# A nanobody against a methyltransferase type 12 domain

The target was a methyltransferase type 12 domain-containing protein from the Cyanobacteriota/Melainabacteria group.

Target sequence: MAGKQKQIEYFENLLAKHGENYLALDWNNTEGQKLRFQILAEILVFGKKSVKVSLLDVGCGFGDLYALFKEKGMLASHRINYTGFDISPGILEVAKKKHPEAKFELKDILEEPKCPKFDYIFCSGVFNIRTADKETHLAFVKSMLVRMFELAHCGVAVNFLSEGILPICNREDLNSGRYFIFNPTEILDFCRSICGRYMLRHDYHLGDFSVYLLK

Starting nanobody, numbered sequentially along the chain: QVQLVESGGGLVQAGGSLKVSCAASGRTSSILDMAWFRQAPGKEREFVSGIRISGTTKYADSVKGRFTISRDNTKNTVSLQMDSLKPEDTAVYYCAAATKLKRSLSREEDYDYWGQGTQVTVSS

Modelled complex:
């Protein structure tokens, strides 16, 4: 209870200070965010096809993934039925005002034993904000990856701040302790524990990589 | 590479409560599922309850509503709170851990690591 409230307050404070960014990077802007979303969305092309695609956006924030799908005509062309989950009431209020036609719910998939399943589950930017000491944060990431895979019929697409950011990250952000930087090899090894079909992409930016877990 | 040590077993009267715990050590970062199995004298080992790193749980029908499994993912400990105990619950309780995600929590063959067990005895 107290840990969840502290996490909510932390995310709300961080988004208020940095907007929809974390780390001050040259791609940590609207165009960089759009690229990261487009990379994740490739799972809809190479993954299992469905007549209608139920899609869950875990940690949806202000609904910017939905906005991209709408802008690119993907809601119609990929027949996407979008749902956004977040744990922050304040953030969801903003999302609902920005996108009144989209479905947003205040939900934590780790605390919903009867959460419905979705064809695809997306999670962008959520794991990069440090929520606790290193060991506890990594346990959180692992539990979330497994939970998203349990709730997915077809696949999970998720991204991570890469240790490749270290040479280009400004020292103030690095020393702040606010961010969690991932080793791609360690994440890949964990993915092998989850399923037999997975893909890691680290070809679009030195500081970011994406993982696809496939059913 | 993973060692499991159970604790908390003992003698308890029927209707009473007992908590058993299991601590994992070694390469605990690879543990996805943890479970309790039990074996009564002259019987085959049977599934009691399991819990995934995601928090997903499963219970054998015989213990639903009476037993509660919980897990600390940071410390890699699992506990089984056993309430409303019956003489039929008398058994050696084994902790088990798996390092690969499987479709079910209840299959004995899916668990890679096992503890030595702790005796739970429920008197009439």
């Amino acid at each position: 209870m107290a840990g969840k409230q502290k996490q909510i307050e932390y995310f709300e404070n961080l988004l208020a200070k940095h907007g929809e960014n974390y780390l001050a990077l040259d791609w940590n802007n609207t165009e960089g965010q759009k690229l990261r979303f487009q990379i994740l969305a490739e799972i809809l092309v190479f993954g299992k096809k469905s007549v209608k695609v139920s899609l869950l956006d875990v940690g949806c924030g202000f609904g910017d993934l939905y906005a991209l799908f709408k802008e690119k005509g993907m809601l119609a062309s990929h027949r996407i039925n979008y749902t956004g989950f977040d744990i922050s009431p304040g953030i969801l209020e903003v999302a609902k005002k920005k996108h009144p036609e989209a479905k947003f719910e205040l939900k934590d998939i780790l605390e919903e034993p009867k959460c419905p399943k979705f064809d695809y589950i997306f999670c962008s930017g959520v794991f990069n904000i440090r929520t606790a000491d290193k060991e506890t944060h990594l346990a959180f990431v692992k539990s979330m990856l497994v939970r998203m895979f349990e709730l997915a019929h077809c696949g999970v697409a998720v991204n991570f701040l890469s240790e490749g950011i270290l040479p280009i990250c400004n020292r103030e952000d690095l020393n702040s302790g606010r961010y969690f930087i991932f080793n791609p090899t360690e994440i890949l090894d964990f993915c092998r524990s989850i399923c037999g079909r997975y893909m890691l992409r680290h070809d679009y930016h030195l500081g970011d990589f994406s993982v696809y877990l496939l059913k | 590479q993973v060692q499991l040590v159970e604790s908390g077993g003992g003698l308890v009267q029927a209707g009473g409560s007992l908590k058993v715990s299991c601590a994992a050590s070694g390469r605990t970062s690879s543990i996805l599922d943890m479970a309790w199995f039990r074996q009564a004298p002259g019987k085959e080992r049977e599934f009691v309850s399991g819990i995934r790193i995601s928090g997903t749980t499963k219970y054998a029908d015989s213990v639903k509503g009476r037993f509660t499994i919980s897990r600390d993912n940071t410390k890699n400990t699992v506990s089984l709170q056993m309430d409303s105990l019956k003489p039929e619950d008398t058994a050696v309780y084994y902790c088990a851990a798996a390092t690969k995600l499987k479709r079910s929590l209840s299959r004995e063959e899916d668990y890679d690591y096992w503890g030595q067990g702790t005796q739970v005895t429920v008197s009439s």

All structures and binding effects here, however plausible, were computed rather than measured.

## CDR2 and CDR1 against the target's helices

The first step was S54L in the binder's CDR2, where the serine lay against target V146 and R147 and hydrogen-bonded to E150. The replacement sharply decreased the predicted affinity relative to the starting design. No reliable pose emerged. Leucine has no hydroxyl for E150 and is much bulkier, and either difference could have unseated the loop.

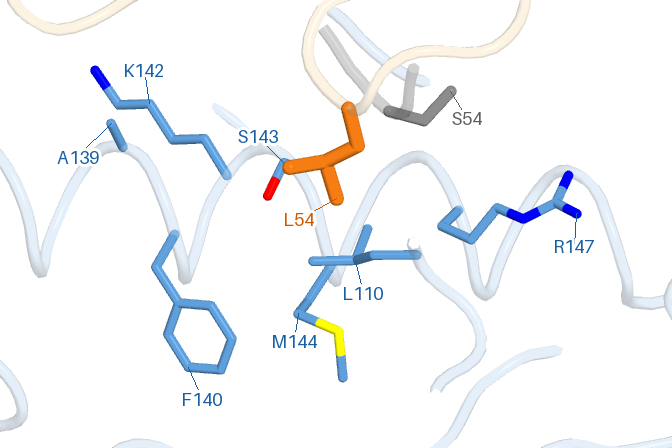
S54L laid onto the starting pose near target S143 and R147, with the old side chain gray, the new one orange and target residues blue. Throughout, dashed lines are the polar contacts of just the one model drawn; the text goes by what most predictions agree on, which may be fewer bonds.

Next came R52H, also in CDR2. The arginine rested on target V146 and E150 and formed a salt bridge with the latter. Under R52H, the modelled interface became far weaker, and the binder could not be placed with confidence. Histidine is shorter and mostly neutral, so it probably could not sustain the ion pair.

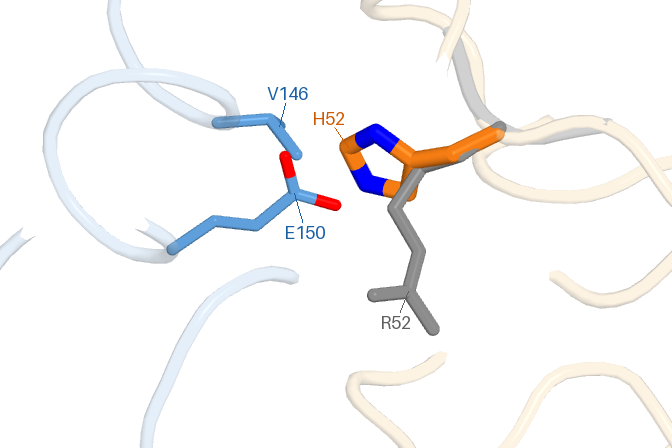
R52H overlaid on the starting pose, beside target V146 and E150.

In CDR1, L32Y replaced a leucine that leaned on target F190 and S193. Afterwards, the binder was predicted to hold on far more loosely than the current lead, still the starting design. Its position became uncertain. An aromatic ring might seem a natural partner for F190, but tyrosine was probably too large or too rigid for the space.

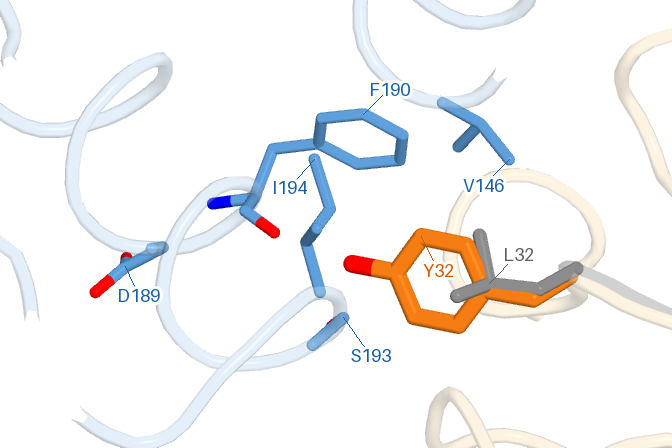
L32Y superposed on the starting pose, near target F190, S193 and I194.

The following step combined R52Y with S54G, replacing binder residues that both touched target V146 and E150. The pair greatly decreased the computed affinity and left no convincing pose. Giving up the salt bridge and the serine's hydrogen bond together could explain this, though the cost could not be divided between the replacements.

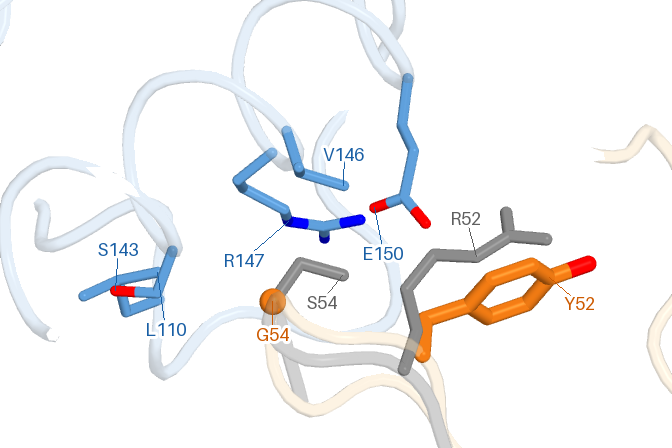
R52Y and S54G laid onto the starting pose, by target V146, R147 and E150.

R52E then reversed the charge of the binder's salt-bridge partner for target E150. The predicted interface became much weaker, with no well-defined arrangement of the chains. Facing carboxylates would be expected to repel each other. Taken with histidine and tyrosine, this suggested that the site needed arginine's charge and perhaps its reach.

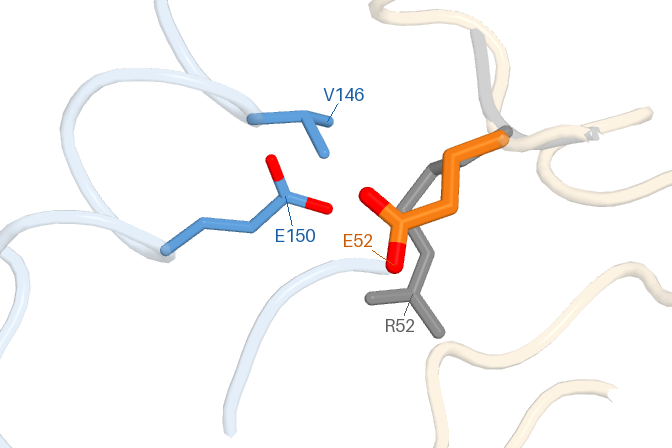
R52E overlaid on the starting pose, next to target V146 and E150.

## Contacts across the three loops

S29P in CDR1 was paired with L101V in CDR3. The backbone of S29 hydrogen-bonded to target K142, while L101 nestled against target V146, F149 and I194 and made a main-chain hydrogen bond with S193. After these replacements, the binder's predicted grip was far looser than the current lead's, and no dependable pose was found. Proline may have distorted CDR1, or the shorter valine may have fallen short of the hydrophobic patch.

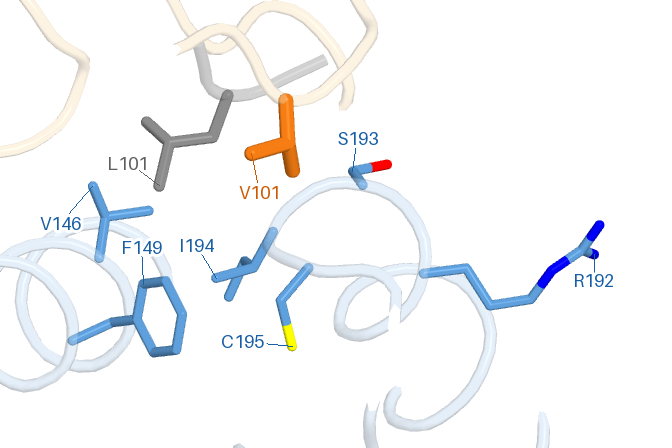
L101V superposed on the starting pose, among target V146, F149, S193 and I194.

Another step joined T56S in CDR2 with D110K in CDR3. T56 hydrogen-bonded to target E150, whereas the binder's D110 had no lasting contact with the target. Together they steeply decreased the predicted affinity, and the docking became uncertain. The old contacts did not explain this, since serine keeps a hydroxyl. The charge reversal might have disturbed CDR3 itself, but neither replacement was tested alone.

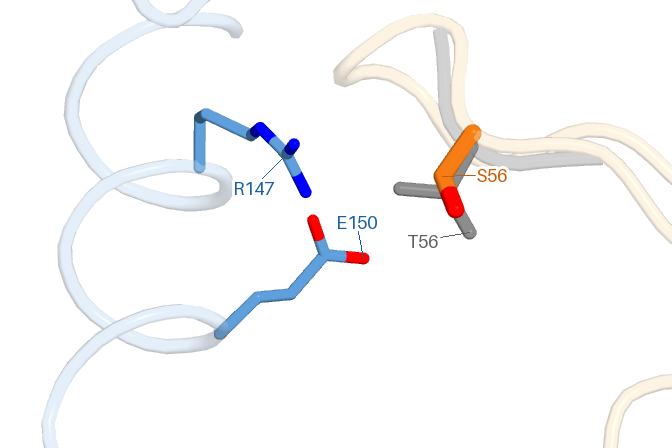
T56S laid onto the starting pose, near target R147 and E150.

S54T added just a methyl group to the binder serine that sat against target V146 and R147 and bonded to E150. The modelled interface became far weaker and had no trustworthy pose. A hydroxyl alone was evidently insufficient. The branch probably crowded the target helix or turned the hydroxyl away from E150.

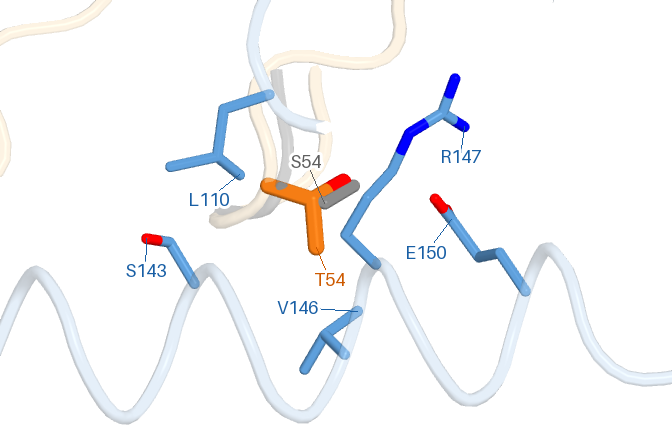
S54T overlaid on the starting pose, by target V146, R147 and E150.

I53D and S54V changed adjacent CDR2 residues: the isoleucine lying on target S143 and V146, and the serine bonded to E150. This binder was expected to hold on much more loosely than the current lead, and it could not be positioned reliably. Aspartate would put a charge against nonpolar V146, while valine has threonine's branch without its hydroxyl. Either might have been enough.

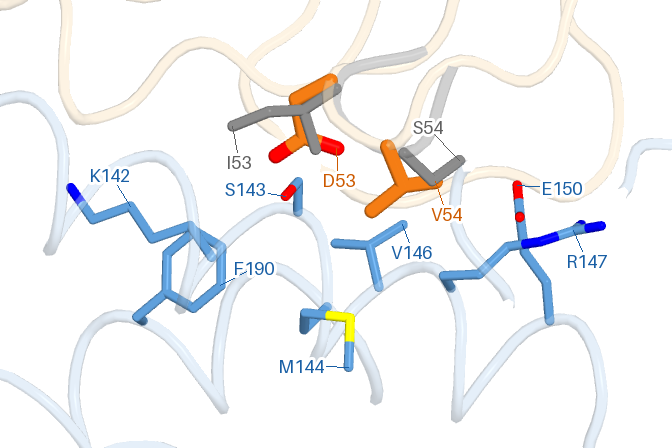
I53D and S54V superposed on the starting pose, near target S143, V146 and E150.

S54A simply removed the hydroxyl with which the binder's serine reached target E150. The change greatly decreased the computed affinity, again without a credible pose. Because alanine adds no bulk, this pointed to the hydroxyl itself. With the threonine result, it implied that the position needed both a hydrogen-bond donor and a very small side chain.

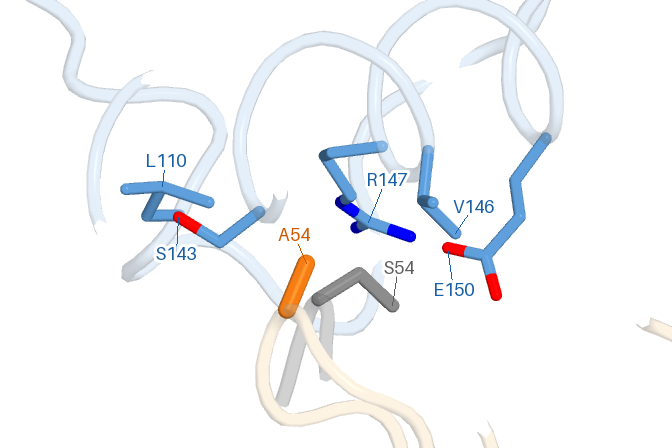
S54A laid onto the starting pose, beside target V146, R147 and E150.

L32K was then combined with L101V. The binder's L32 had touched target F190 and S193, and L101 had covered V146, F149 and I194. Under the pair, the predicted interface became far weaker, and the binding geometry was unresolved. A charge beside F190 and a shorter side chain at 101 could each have spoiled the nonpolar packing. L101V had now appeared in two poor variants, but never by itself.

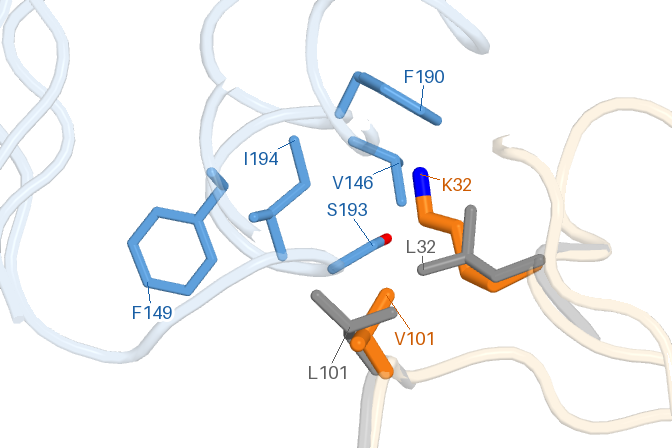
L32K and L101V overlaid on the starting pose, near target F149, F190 and I194.

## CDR3 and the edge of CDR2

T99V and R103E both lay in CDR3. T99 only grazed target S193, and R103 made no persistent contact with the target. After these replacements, the binder was predicted to hold on more tightly than the current lead, so this variant took its place and both were carried forward.

V99 still only brushed S193, and E103 had no stable partner on the target, so direct contacts did not account for the gain. Valine may have packed better within the binder, or glutamate may have improved the loop's charge balance. Neither could be credited separately.

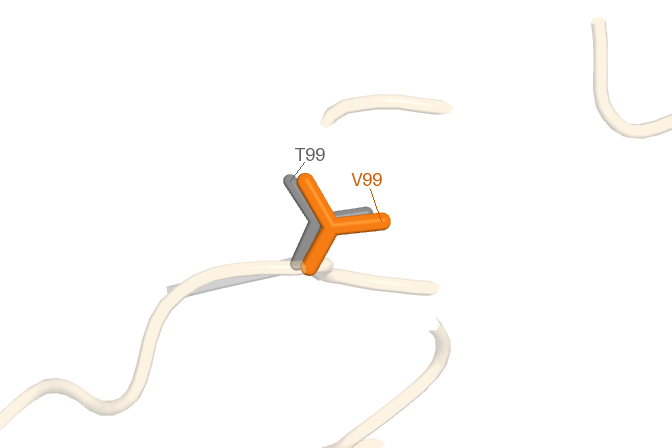
T99V in close-up, with no target residue near enough to be drawn.

On that background, T56R replaced the CDR2 threonine that hydrogen-bonded to target E150. The change did not appreciably alter the predicted affinity, and the current lead kept T56. The arginine scarcely reached E150, forming no salt bridge, and the binder's L101 lost its contact with target V146. The threonine's hydrogen bond thus appeared dispensable here, which made a lost bond a less likely explanation for the earlier T56S and D110K result.

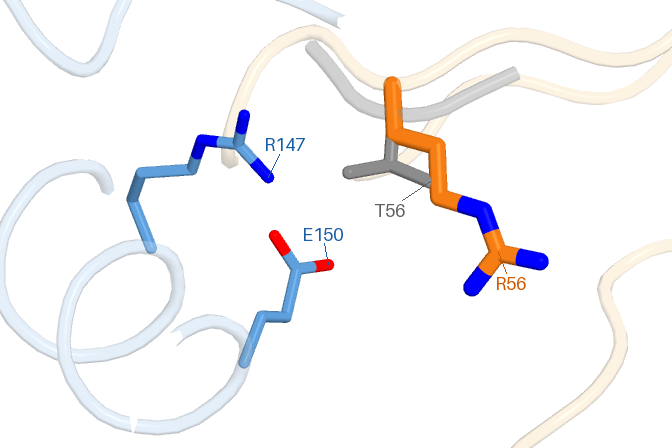
T56R beside target R147 and E150.

## CDR1 and CDR2 around F190 and E150

S29N and L32R were made together in CDR1, where S29 had bonded through its backbone to target K142 and L32 had rested on F190 and S193. The modelled interface became far weaker than the current lead's, with no clear pose. Like lysine, arginine may have been too long and polar for the spot beside F190, although asparagine could also have altered the loop's shape.

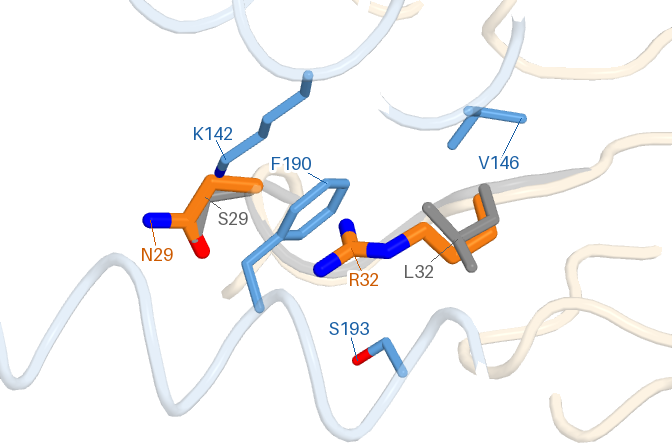
S29N and L32R superposed on the earlier design's pose, near target K142, F190 and S193.

L32I exchanged the binder leucine on target F190 and S193 for its isomer. Afterwards, the binder was expected to hold on more tightly than the current lead, and it became the new lead, retaining V99 and E103. I32 touched the same target residues, so the contacts alone did not reveal why. Branching nearer the backbone may have improved the fit or steadied CDR1. Unlike tyrosine, lysine and arginine, isoleucine preserved both leucine's size and its hydrocarbon character.

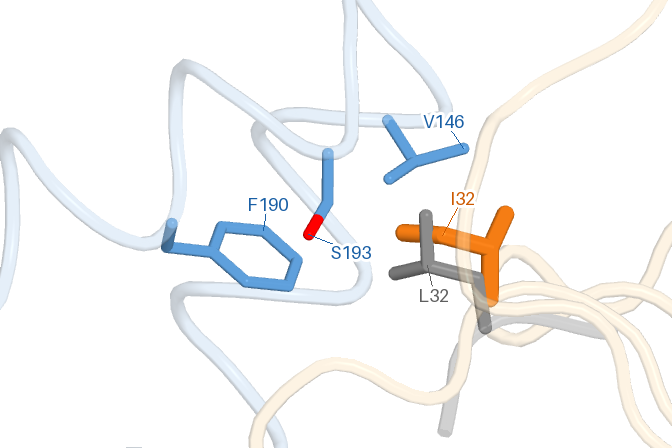
L32I against target V146, F190 and S193.

S29I and T56Q came next, replacing the binder residues that hydrogen-bonded to target K142 through the backbone and to E150, respectively. The pair sharply decreased the predicted affinity relative to the current lead, and no secure pose remained. Since position 56 had tolerated arginine, suspicion fell more on I29, whose bulk might have displaced the CDR1 backbone. That remained an inference, as S29 was never replaced alone.

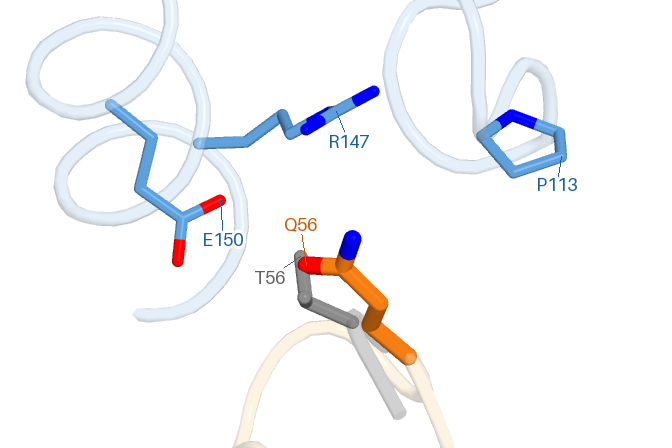
T56Q near target P113, R147 and E150.

S30N in CDR1 was combined with S54Y in CDR2. S30 made only glancing contact with target D189, F190 and S193, while S54 sat on V146 and R147 and bonded to E150. Under these replacements, the computed interface became far weaker, and the current lead was kept.

The model nonetheless showed new contacts. N30 hydrogen-bonded to target D189 and S193, also making a backbone bond with the latter. Y54 spread over target S143, V146, R147 and E150 and kept a hydrogen bond to E150, and the binder's I53 gained a backbone bond to S143. However, the binder's R52 no longer rested on V146, T56 lost its bond to E150, and framework residue T74 lost its bond to target T136. The large ring had probably shifted CDR2, consistent with the other results at 54, though N30 may have contributed. Added hydrogen bonds did not make up for the disturbance.

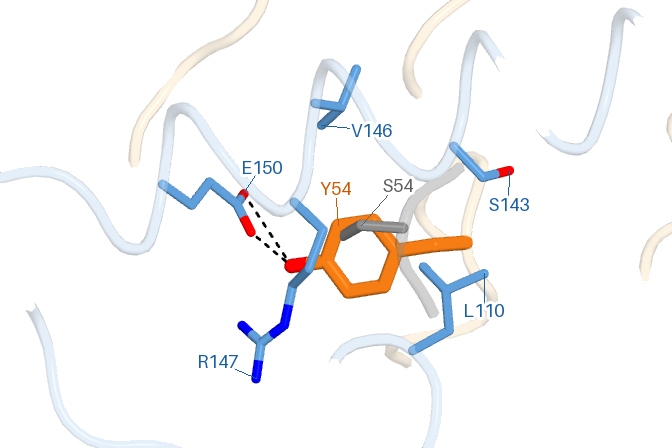
S54Y among target S143, V146, R147 and E150.

## The interface as a whole

The best design carried L32I, T99V and R103E. It was predicted to bind far better than the starting nanobody, with a confidently modelled interface.

Its sequence: QVQLVESGGGLVQAGGSLKVSCAASGRTSSIIDMAWFRQAPGKEREFVSGIRISGTTKYADSVKGRFTISRDNTKNTVSLQMDSLKPEDTAVYYCAAAVKLKESLSREEDYDYWGQGTQVTVSS

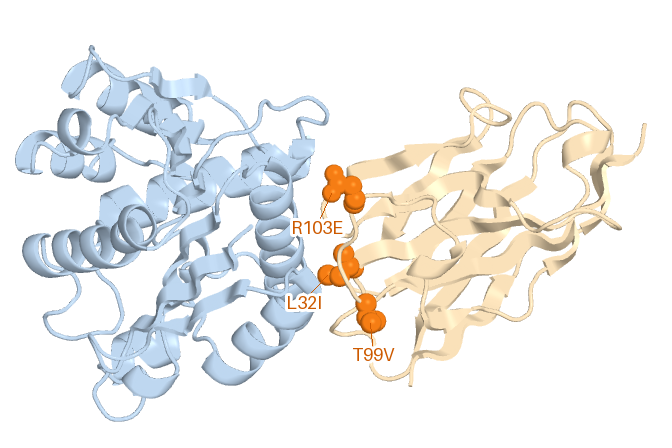
The whole final complex, with the target pale blue, the binder pale orange and the side chains that differ from the start as orange spheres.

The predictions favored a binder that met target E150 with arginine at 52 and serine at 54. Position 54 appeared to need both smallness and a hydroxyl, whereas 56 could accept arginine without benefit. The nonpolar surface was best served by medium-sized aliphatic side chains on the binder: I32 on target F190, I53 on V146, and L101 on V146, F149 and I194. Isoleucine was preferred to leucine at 32, while the evidence for I53 and L101 came only from their contacts and from paired replacements.

In the final model, the binder's S29 bonded through its backbone to target K142, V99 and L101 did likewise to S193, K100 bonded to the backbone of R192, and T74 bonded to T136. V99 and E103 were favored as a pair, for reasons that stayed unclear. The predictions argued against removing or reversing the charge at 52, enlarging 54 or deleting its hydroxyl, and placing a ring at 32. Less certainly, they also disfavored charges at 32 or 53, shortening L101 and replacing S29.